# Fitting a nanobody to a bacterial mobile element protein

An aspartate at the start of a helix, just beyond a proline-bearing loop, marks the site studied here. The target is a bacterial mobile element protein, possibly a single domain of it, and the binder is a nanobody.

Target sequence: MKTPLFVRPLTDADHDALTSGLRSSDAFTLRRCQIVLASSRGEHASAIARQLGCSEQGVRNAIAAFNRAGTAALARRSSRPATPASYRSSPPPCGNVRDAA

Starting nanobody: QVQLQESGGGLVQAGGSLRLSCAASGSDFIIDAAGWYRQAPGKEREFVATISRSGSTGYADSVKGRFTISRDNAKNTVYLQMNSLKPEDTAVYYCAVVVRFRSSPTPADQYWGQGTQVTVSS

A model of the two together, with the target as the first chain:
Amino acid sequence: MKTPLFVRPLTDADHDALTSGLRSSDAFTLRRCQIVLASSRGEHASAIARQLGCSEQGVRNAIAAFNRAGTAALARRSSRPATPASYRSSPPPCGNVRDAA
Amino acid sequence: QVQLQESGGGLVQAGGSLRLSCAASGSDFIIDAAGWYRQAPGKEREFVATISRSGSTGYADSVKGRFTISRDNAKNTVYLQMNSLKPEDTAVYYCAVVVRFRSSPTPADQYWGQGTQVTVSS
């Protein structure tokens, strides 16, 4: 299943978090905020990739992660616990695994 | 659960106008943000317009000045007023909303409509 080409509509809270993340010292957060904000203005993933100097697939992954997890996708993922939590019992069903992409 | 019903599409002559509606129904909720997207035959889906709960709007360059997104919170309905329509605007138009349920502090959920056809003849 292909990842979405555009970020979902942004809430006011999303805008606040993304704008704040543009001032982050963490390059991962900064890049994802740049990607999501550009997508929210209608820029295509290929254009965003060219502007930011990163891969188109990386742009699509960032958009998909934000669409799935919201502002939680703006932070680096920590290592996952090894425990089999019920909210994570499914292996990768198409399109809804909680992964940072 | 939220159900979306898009309406207002149809066939229109170039230069004409249409107003699309996206009515959200379901449990007690609010619409935190909404947007319109479109997909023409053989093309990728593209962004058209967005509106936040505070009323901030955004538009794709191709529709600025011709389309206006608005919302009626009492009706849980989002609108797209499309003026000065061109054949290039022919597409299936999709509504997307992000909602927050009044009874829950959980993250906002997103919902997509099934689309409504807009056809602009020359």
């Amino acid at each position: 299943m292909k990842t979405p080409l555009f970020v979902r509509p942004l809430t006011d809270a999303d805008h606040d978090a993304l704008t704040s993340g543009l001032r982050s010292s963490d390059a991962f957060t900064l890049r994802r905020c740049q990607i999501v904000l550009a997508s929210s203005r209608g820029e295509h993933a290929s254009a965003i990739a060219r502007q930011l100097g990163c891969s188109e697939q990386g742009v699509r992954n960032a958009i998909a992660a934000f669409n799935r997890a919201g502002t939680a996708a703006l932070a680096r993922r920590s290592s996952r616990p090894a425990t089999p939590a019920s909210y994570r019992s499914s292996p990768p069903p198409c399109g809804n695994v909680r992964d940072a992409a | 659960q939220v159900q979306l019903q898009e309406s207002g599409g149809g066939l229109v002559q170039a230069g004409g106008s249409l107003r699309l509606s996206c009515a959200a129904s379901g449990s007690d909720f609010i619409i935190d943000a909404a947007g319109w997207y479109r997909q023409a035959p053989g093309k990728e889906r593209e962004f058209v317009a967005t509106i936040s709960r505070s009323g901030s709007t955004g538009y794709a360059d191709s529709v600025k000045g011709r389309f206006t997104i608005s919302r009626d919170n009492a009706k849980n309905t989002v609108y797209l007023q499309m003026n000065s329509l061109k054949p290039e605007d022919t597409a299936v138009y999709y509504c997307a909303v992000v909602v927050r349920f009044r009874s829950s502090p959980t993250p906002a959920d997103q919902y997509w409509g099934q689309g409504t056809q807009v056809t602009v003849s020359s």

Every structure and binding effect below is computed, and nothing has been measured. Residues are numbered sequentially along each chain, without an antibody numbering scheme. Each candidate carries substitutions in the template, the best nanobody so far, and is compared with it.

## 1. Ala33Ser/Ala108Met

Problem: The binder's Ala33, in CDR1, rests against target Pro9, Leu10 and Thr11, while Ala108 in CDR3 has no regular partner. Does Ala33Ser/Ala108Met make the binder stick better?

Solution: No, predicted binding is worse, and the template stays. No reliable pose emerges, so the contacts cannot show which substitution is responsible.

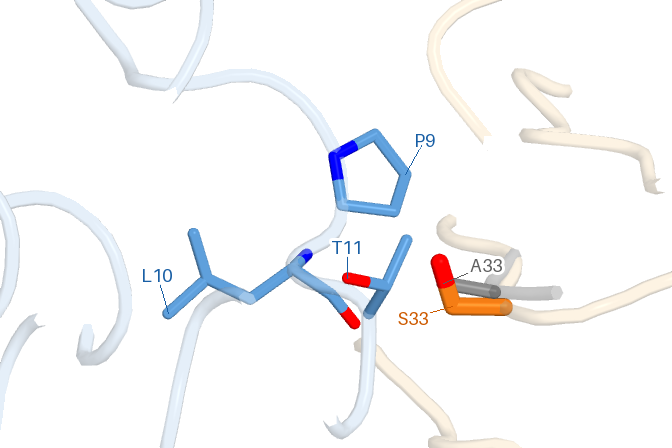
Ala33Ser beside target Pro9, Leu10 and Thr11, with the old side chain gray, the new one orange and target residues blue. These views use one predicted model apiece and draw its polar contacts as dashes; only those that persist from model to model count as bonds in the text.

## 2. Asp32His/Arg53Lys/Ser54Lys/Gln110Phe

Problem: Binder Asp32 touches target Thr11, and Gln110 touches target Arg8. In CDR2, Arg53 grazes target Asp12, while Ser54 hydrogen-bonds to it through backbone and side chain. Characterise the effect of Asp32His/Arg53Lys/Ser54Lys/Gln110Phe.

Solution: Neutral: predicted binding is about the same, so the template stays. His32 and Lys53 keep the old contacts, and Phe110 adds target Asn67. Lys54 retains the backbone bond but trades the other for packing. Gains and losses may cancel.

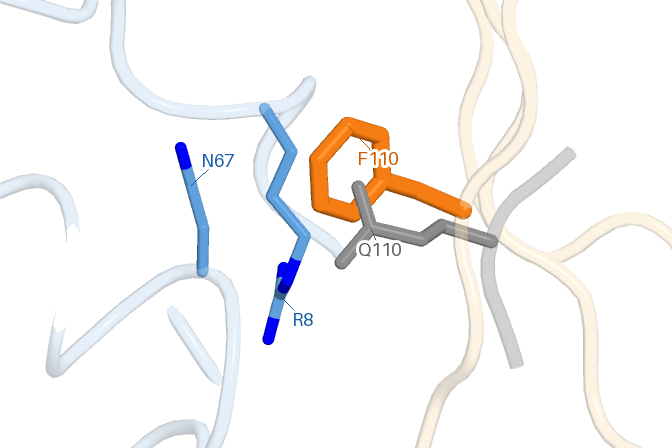
Gln110Phe with target Arg8 and Asn67.

## 3. Gly58Ile/Asp109Tyr

Problem: Neither Gly58 in CDR2 nor Asp109 in CDR3 consistently touches the target. Does Gly58Ile/Asp109Tyr improve complementarity?

Solution: Yes, predicted binding improves, and this becomes the template. Ile58 brushes target Ser40, while Tyr109 has no regular partner. Binder Tyr37 now meets target Phe6, and binder Thr50 meets target Pro9, suggesting that the pair seats the nanobody more snugly.

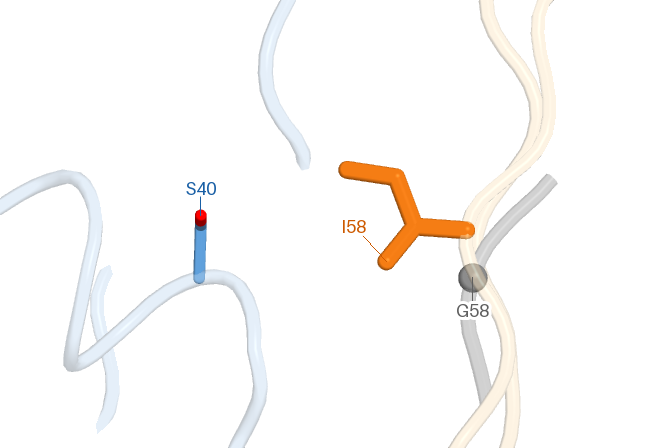
Gly58Ile near target Ser40.

## 4. Ser56Asn/Phe101Tyr

Problem: Binder Ser56 grazes target Asp12, and Phe101 in CDR3 makes no lasting contact. Would Ser56Asn/Phe101Tyr tighten binding?

Solution: Yes, binding is predicted to improve, and both substitutions carry forward. Asn56 still only grazes Asp12 and Tyr101 finds no partner, so these contacts leave the gain unexplained. In this new template, Ile58 lies against target Arg41.

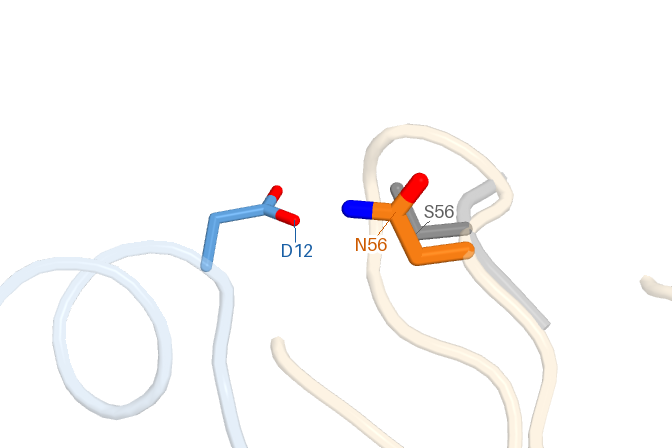
Ser56Asn near target Asp12.

## 5. Ser54Tyr/Ile58Tyr/Val98Trp/Gln110Glu

Problem: Binder Ser54 bonds to target Asp12, Ile58 touches Arg41, Val98 covers Arg8 and Pro9, and Gln110 meets Arg8. Characterise the effect of Ser54Tyr/Ile58Tyr/Val98Trp/Gln110Glu.

Solution: Unfavourable: predicted binding suffers greatly, with no dependable pose. Glutamate could in principle pair with target Arg8, but three new aromatic side chains may overcrowd the interface.

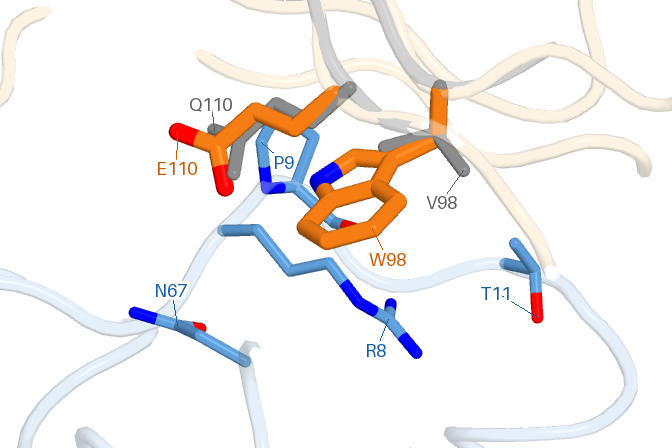
Val98Trp/Gln110Glu overlaid on the template's pose, with target Arg8, Pro9, Thr11 and Asn67.

## 6. Gly35Pro/Arg53His/Ser54Tyr/Asn56Asp

Problem: Binder Gly35 skims target Pro9. Arg53 and Asn56 lightly touch target Asp12, to which Ser54 bonds. Does Gly35Pro/Arg53His/Ser54Tyr/Asn56Asp improve the fit?

Solution: No, predicted binding worsens sharply, and the pose is uncertain. Proline may distort the binder's strand, and Asp56 would bring negative charge toward target Asp12. Neither explanation is tested alone.

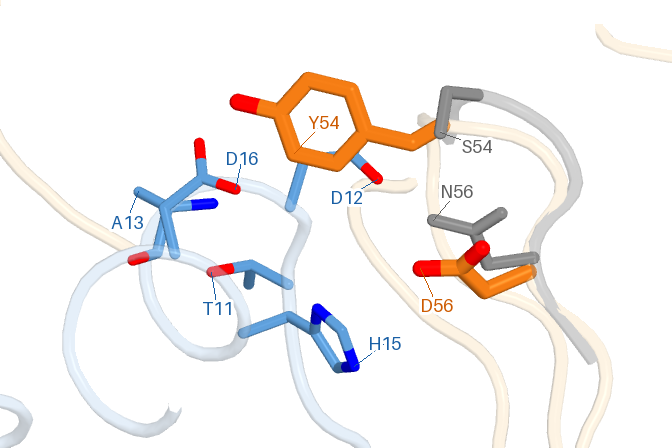
Ser54Tyr/Asn56Asp overlaid on the template's pose, around target Asp12, His15 and Asp16.

## 7. Ala33Phe/Ser52His/Arg53Asn/Val98His

Problem: Binder Ala33 touches target Pro9 and Thr11, and Val98 touches Arg8 and Pro9. Ser52 hydrogen-bonds to target Asp12, which Arg53 grazes. Does Ala33Phe/Ser52His/Arg53Asn/Val98His help the binder hold on?

Solution: No, predicted binding is far worse, without a trustworthy pose. Rings replace three compact side chains that sit directly against the target, and there is probably too little room.

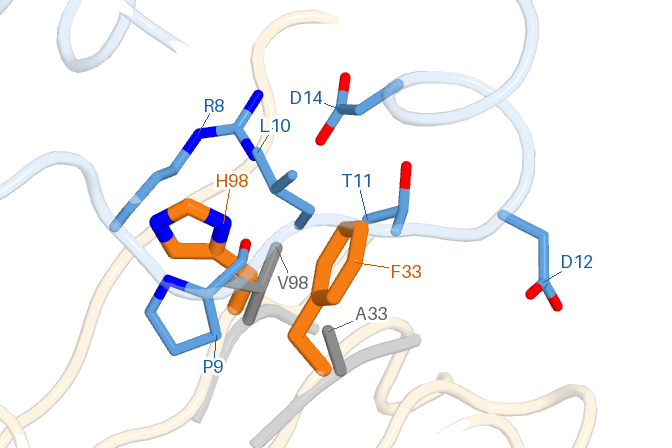
Ala33Phe/Val98His overlaid on the template's pose, along target Arg8 to Asp12.

## 8. Ser54Arg/Ala108Met

Problem: Binder Ser54 hydrogen-bonds to target Asp12, and Ala108 has no regular partner. Characterise the effect of Ser54Arg/Ala108Met.

Solution: Neutral: predicted binding is essentially unaltered, and the template stays. Arg54 keeps the backbone bond and forms salt bridges with target Asp12 and Asp16. Met108 reaches target Thr11, and binder Arg45 meets target Pro4. These added contacts do not explain the flat result, though one substitution might offset the other.

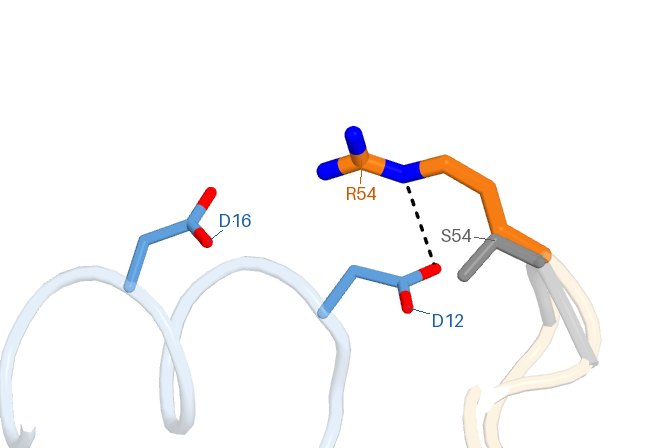
Ser54Arg with target Asp12 and Asp16.

## 9. Asp32Leu/Ala34Phe/Gly35Arg/Ser52Pro

Problem: Binder Asp32 touches target Thr11, Ala34 and Gly35 skim Pro9, and Ser52 bonds to Asp12. Does Asp32Leu/Ala34Phe/Gly35Arg/Ser52Pro improve complementarity?

Solution: No, predicted binding falls steeply, and no convincing pose remains. Proline lacks serine's hydroxyl, and the large residues at 34 and 35 may disturb the binder's fold or crowd target Pro9.

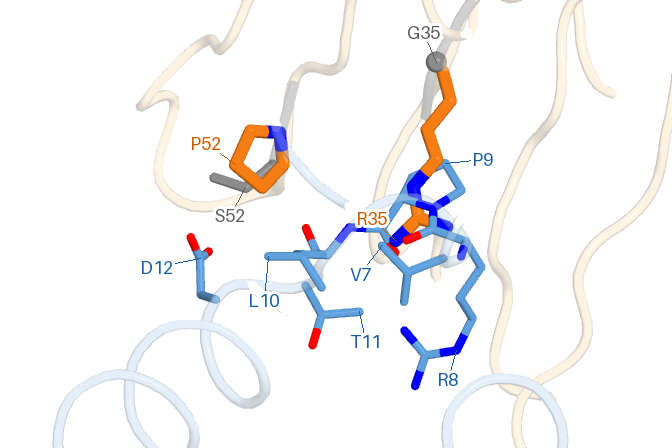
Ser52Pro/Gly35Arg overlaid on the template's pose, along target Val7 to Asp12.

## 10. Ser52Phe/Arg53Thr

Problem: Binder Ser52 hydrogen-bonds to target Asp12, while Arg53 only brushes it. Would Ser52Phe/Arg53Thr make the binder stick better?

Solution: No, binding is predicted to be much worse, with no reliable pose. Phenylalanine cannot replace the hydroxyl's bond to a carboxylate, which is a likely cause, although losing the nearby positive charge may contribute.

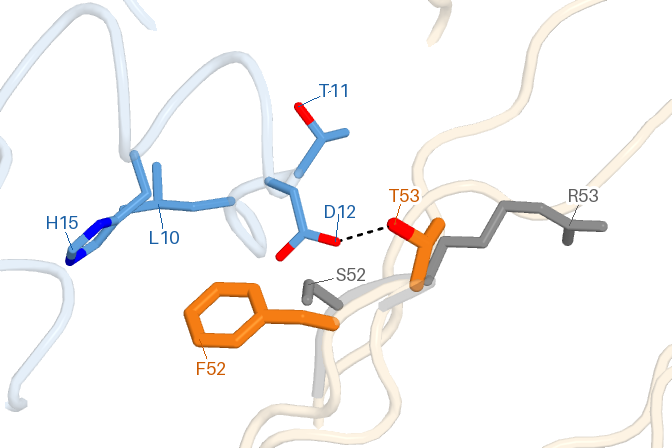
Ser52Phe/Arg53Thr near target Leu10, Thr11, Asp12 and His15.

## 11. Asn56Ser/Ile58Gly/Tyr101Leu/Pro107Val

Problem: Binder Asn56 grazes target Asp12 and Ile58 rests on Arg41. Tyr101 and Pro107 in CDR3 lack regular partners. Characterise the effect of Asn56Ser/Ile58Gly/Tyr101Leu/Pro107Val.

Solution: Unfavourable: predicted binding suffers heavily. Ser56 still grazes Asp12 and the two CDR3 positions remain unengaged, but Gly58 loses target Arg41 and binder Thr50 loses target Pro9. Isoleucine may support packing beyond its own contact, though all four changes could matter.

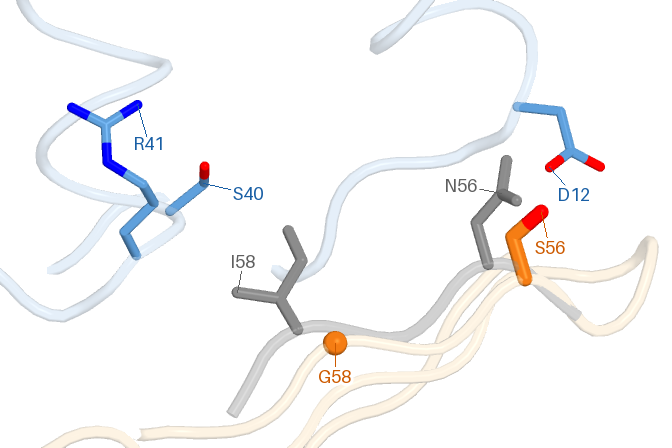
Ile58Gly/Asn56Ser with target Asp12, Ser40 and Arg41.

## 12. Ser52Phe/Ile58Ala

Problem: Binder Ser52 bonds to target Asp12, and Ile58 lies against target Arg41. Does Ser52Phe/Ile58Ala give a better fit?

Solution: No, predicted binding worsens greatly, and the pose is unresolved. Arg53 is intact this time, which strengthens suspicion of Phe52, but shortening residue 58 probably costs packing too.

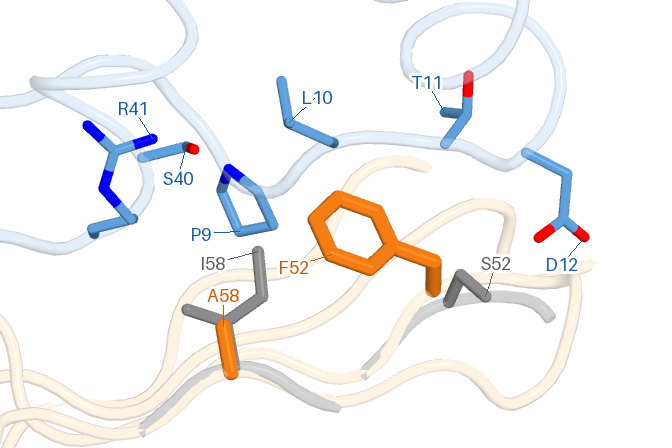
Ser52Phe/Ile58Ala overlaid on the template's pose, with target Pro9 to Asp12, Ser40 and Arg41.

## 13. Ser52Glu/Ile58Gly

Problem: The same binder residues, Ser52 and Ile58, meet target Asp12 and Arg41. Does Ser52Glu/Ile58Gly strengthen binding?

Solution: No, predicted binding is far weaker. Glu52 touches and hydrogen-bonds to target His15, but its charge sits close to Asp12 and probably repels it. Gly58 makes no lasting contact, and binder Thr50 again loses target Pro9.

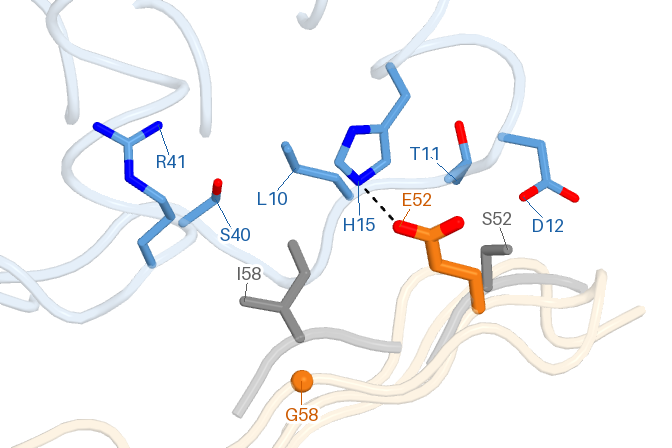
Ser52Glu/Ile58Gly with target Asp12, His15, Ser40 and Arg41.

## 14. Asp28Thr/Ala33Ser/Ser54Arg/Val99Pro

Problem: Binder Ala33 touches target Pro9 and Thr11, and Ser54 bonds to Asp12. Asp28 and Val99 have no regular partners. Characterise the effect of Asp28Thr/Ala33Ser/Ser54Arg/Val99Pro.

Solution: Favourable: predicted binding improves, and this becomes the template. Ser33 keeps alanine's packing and adds a hydrogen bond to the backbone of target Pro9. Arg54 bridges target Asp12 and Asp16, while Thr28 and Pro99 remain unengaged.

Ala33Ser and Ser54Arg each appeared earlier alongside Ala108Met without a gain. The methionine may have masked their value, or the other substitutions here may supply the benefit.

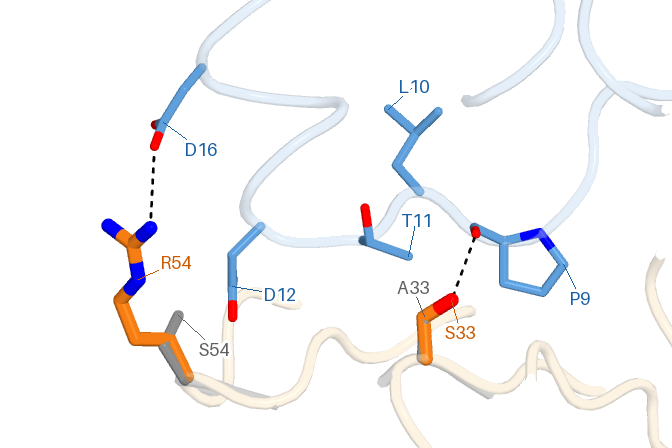
Ala33Ser/Ser54Arg with target Pro9, Leu10, Thr11, Asp12 and Asp16.

## 15. Gly35Val/Ala96Met

Problem: Binder Gly35 and Ala96 both lightly touch target Pro9. Does Gly35Val/Ala96Met improve complementarity there?

Solution: No, predicted binding drops sharply, with no credible pose. A light contact need not mean spare room, and these small residues probably leave the space that the proline ring occupies.

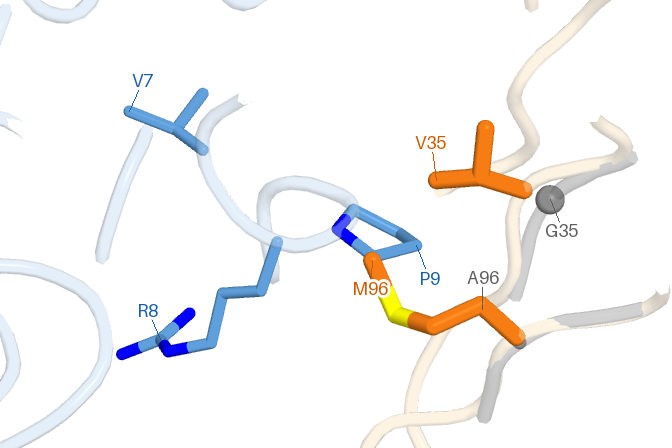
Ala96Met/Gly35Val overlaid on the template's pose, with target Val7, Arg8 and Pro9.

## 16. Ala34Glu/Arg54Lys

Problem: Binder Ala34 skims target Pro9, and Arg54 forms salt bridges with Asp12 and Asp16. Would Ala34Glu/Arg54Lys make the binder stick better?

Solution: No, predicted binding is worse. Glu34 still skims Pro9. Lys54 keeps its backbone bond and packing with Asp12 but loses both salt bridges, although binder Asn56 gains a bond to Asp12. Arginine's broad, forked tip may span the two aspartates better, and Glu34 may carry its own cost.

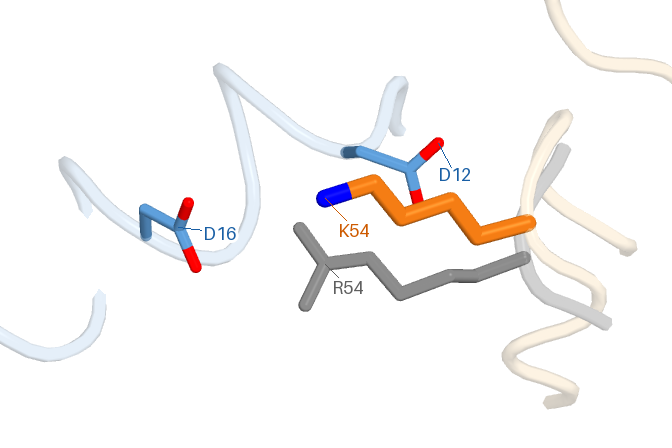
Arg54Lys with target Asp12 and Asp16.

## 17. Ser33Thr/Arg54Thr

Problem: Binder Ser33 bonds to the backbone of target Pro9, while Arg54 pairs with Asp12 and Asp16. Characterise the effect of Ser33Thr/Arg54Thr.

Solution: Unfavourable: predicted binding suffers greatly. Thr33 touches target Pro9, Leu10 and Thr11 but loses the hydrogen bond, perhaps because its methyl shifts the hydroxyl. Thr54 bonds to Asp12 but cannot form salt bridges. Binder Phe47 also loses target Phe6, while binder Arg45 gains target Pro4.

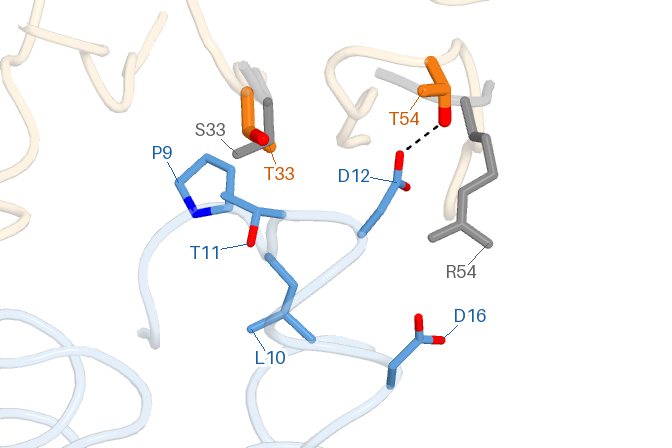
Ser33Thr/Arg54Thr with target Pro9, Leu10, Thr11, Asp12 and Asp16.

## 18. Ser33Asn/Arg54Lys

Problem: Binder Ser33 fits against target Pro9 and Thr11, and Arg54 engages both target aspartates, Asp12 and Asp16. Does Ser33Asn/Arg54Lys improve the fit?

Solution: No, predicted binding is far worse, with no dependable pose. Lys54 allowed a pose in candidate 16, so the larger Asn33 is the likelier source of disruption.

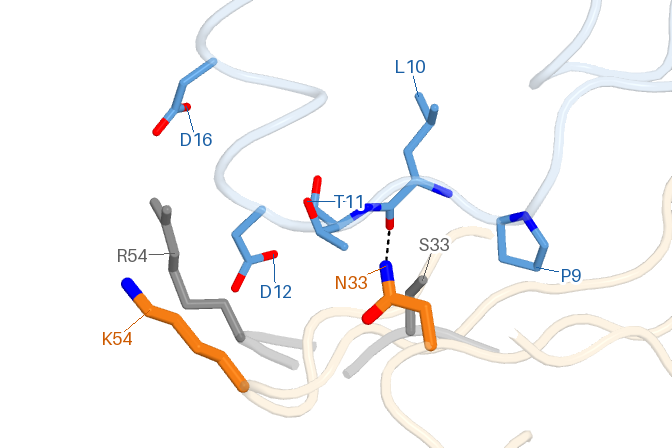
Ser33Asn/Arg54Lys near target Pro9, Leu10, Thr11, Asp12 and Asp16.

## 19. Ser33Leu/Ala108Pro

Problem: Binder Ser33 bonds to target Pro9. In the current template, Ala108 makes a backbone hydrogen bond to target Arg8 and touches Ala69. Does Ser33Leu/Ala108Pro tighten binding?

Solution: No, predicted binding is much weaker, and the pose is uncertain. Leucine adds bulk and removes the hydroxyl, while proline constrains the backbone and may disrupt the bond to Arg8.

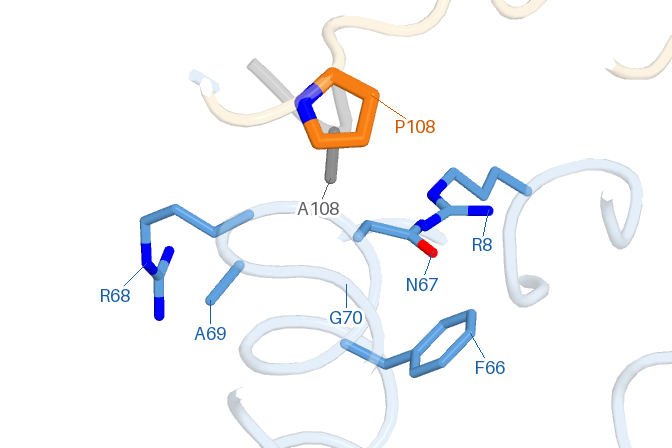
Ala108Pro overlaid on the template's pose, with target Arg8 and Phe66 to Gly70.

## What the target wants

The best design is candidate 14, which has a confidently modelled interface and is predicted to bind far better than the start. It carries Asp28Thr/Ala33Ser/Ser54Arg/Ser56Asn/Gly58Ile/Val99Pro/Phe101Tyr/Asp109Tyr.

Final nanobody: QVQLQESGGGLVQAGGSLRLSCAASGSTFIIDSAGWYRQAPGKEREFVATISRRGNTIYADSVKGRFTISRDNAKNTVYLQMNSLKPEDTAVYYCAVVPRYRSSPTPAYQYWGQGTQVTVSS

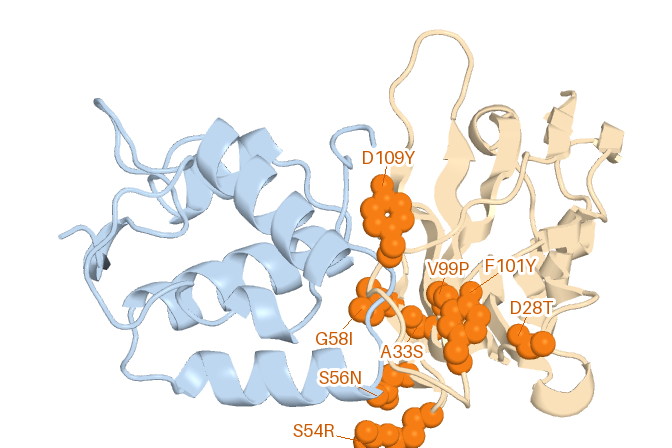
The final complex, with the target pale blue, the binder pale orange and side chains that differ from the start as orange spheres.

Because substitutions always come in groups, preferences at single positions are inferences. At target Asp12 and Asp16, the predictions favour a small hydrogen-bond donor at binder position 52 and arginine at 54. Around target Pro9, they favour serine at 33 and small residues at 34, 35 and 96, with Thr50 and Val98 providing packing.

Binder Ile58 supplies a branched, nonpolar contact with target Arg41. Framework Tyr37 and Phe47 meet target Phe6, while Ala108 and Gln110 hold target Arg8. Binder Asp32 touches target Thr11 but sits near the like charge of Asp12, so it may not be ideal.

The predictions disfavour bulk around target Pro9, anything larger than serine at 33, large or acidic residues or proline at 52, and trimming Ile58 to alanine or glycine.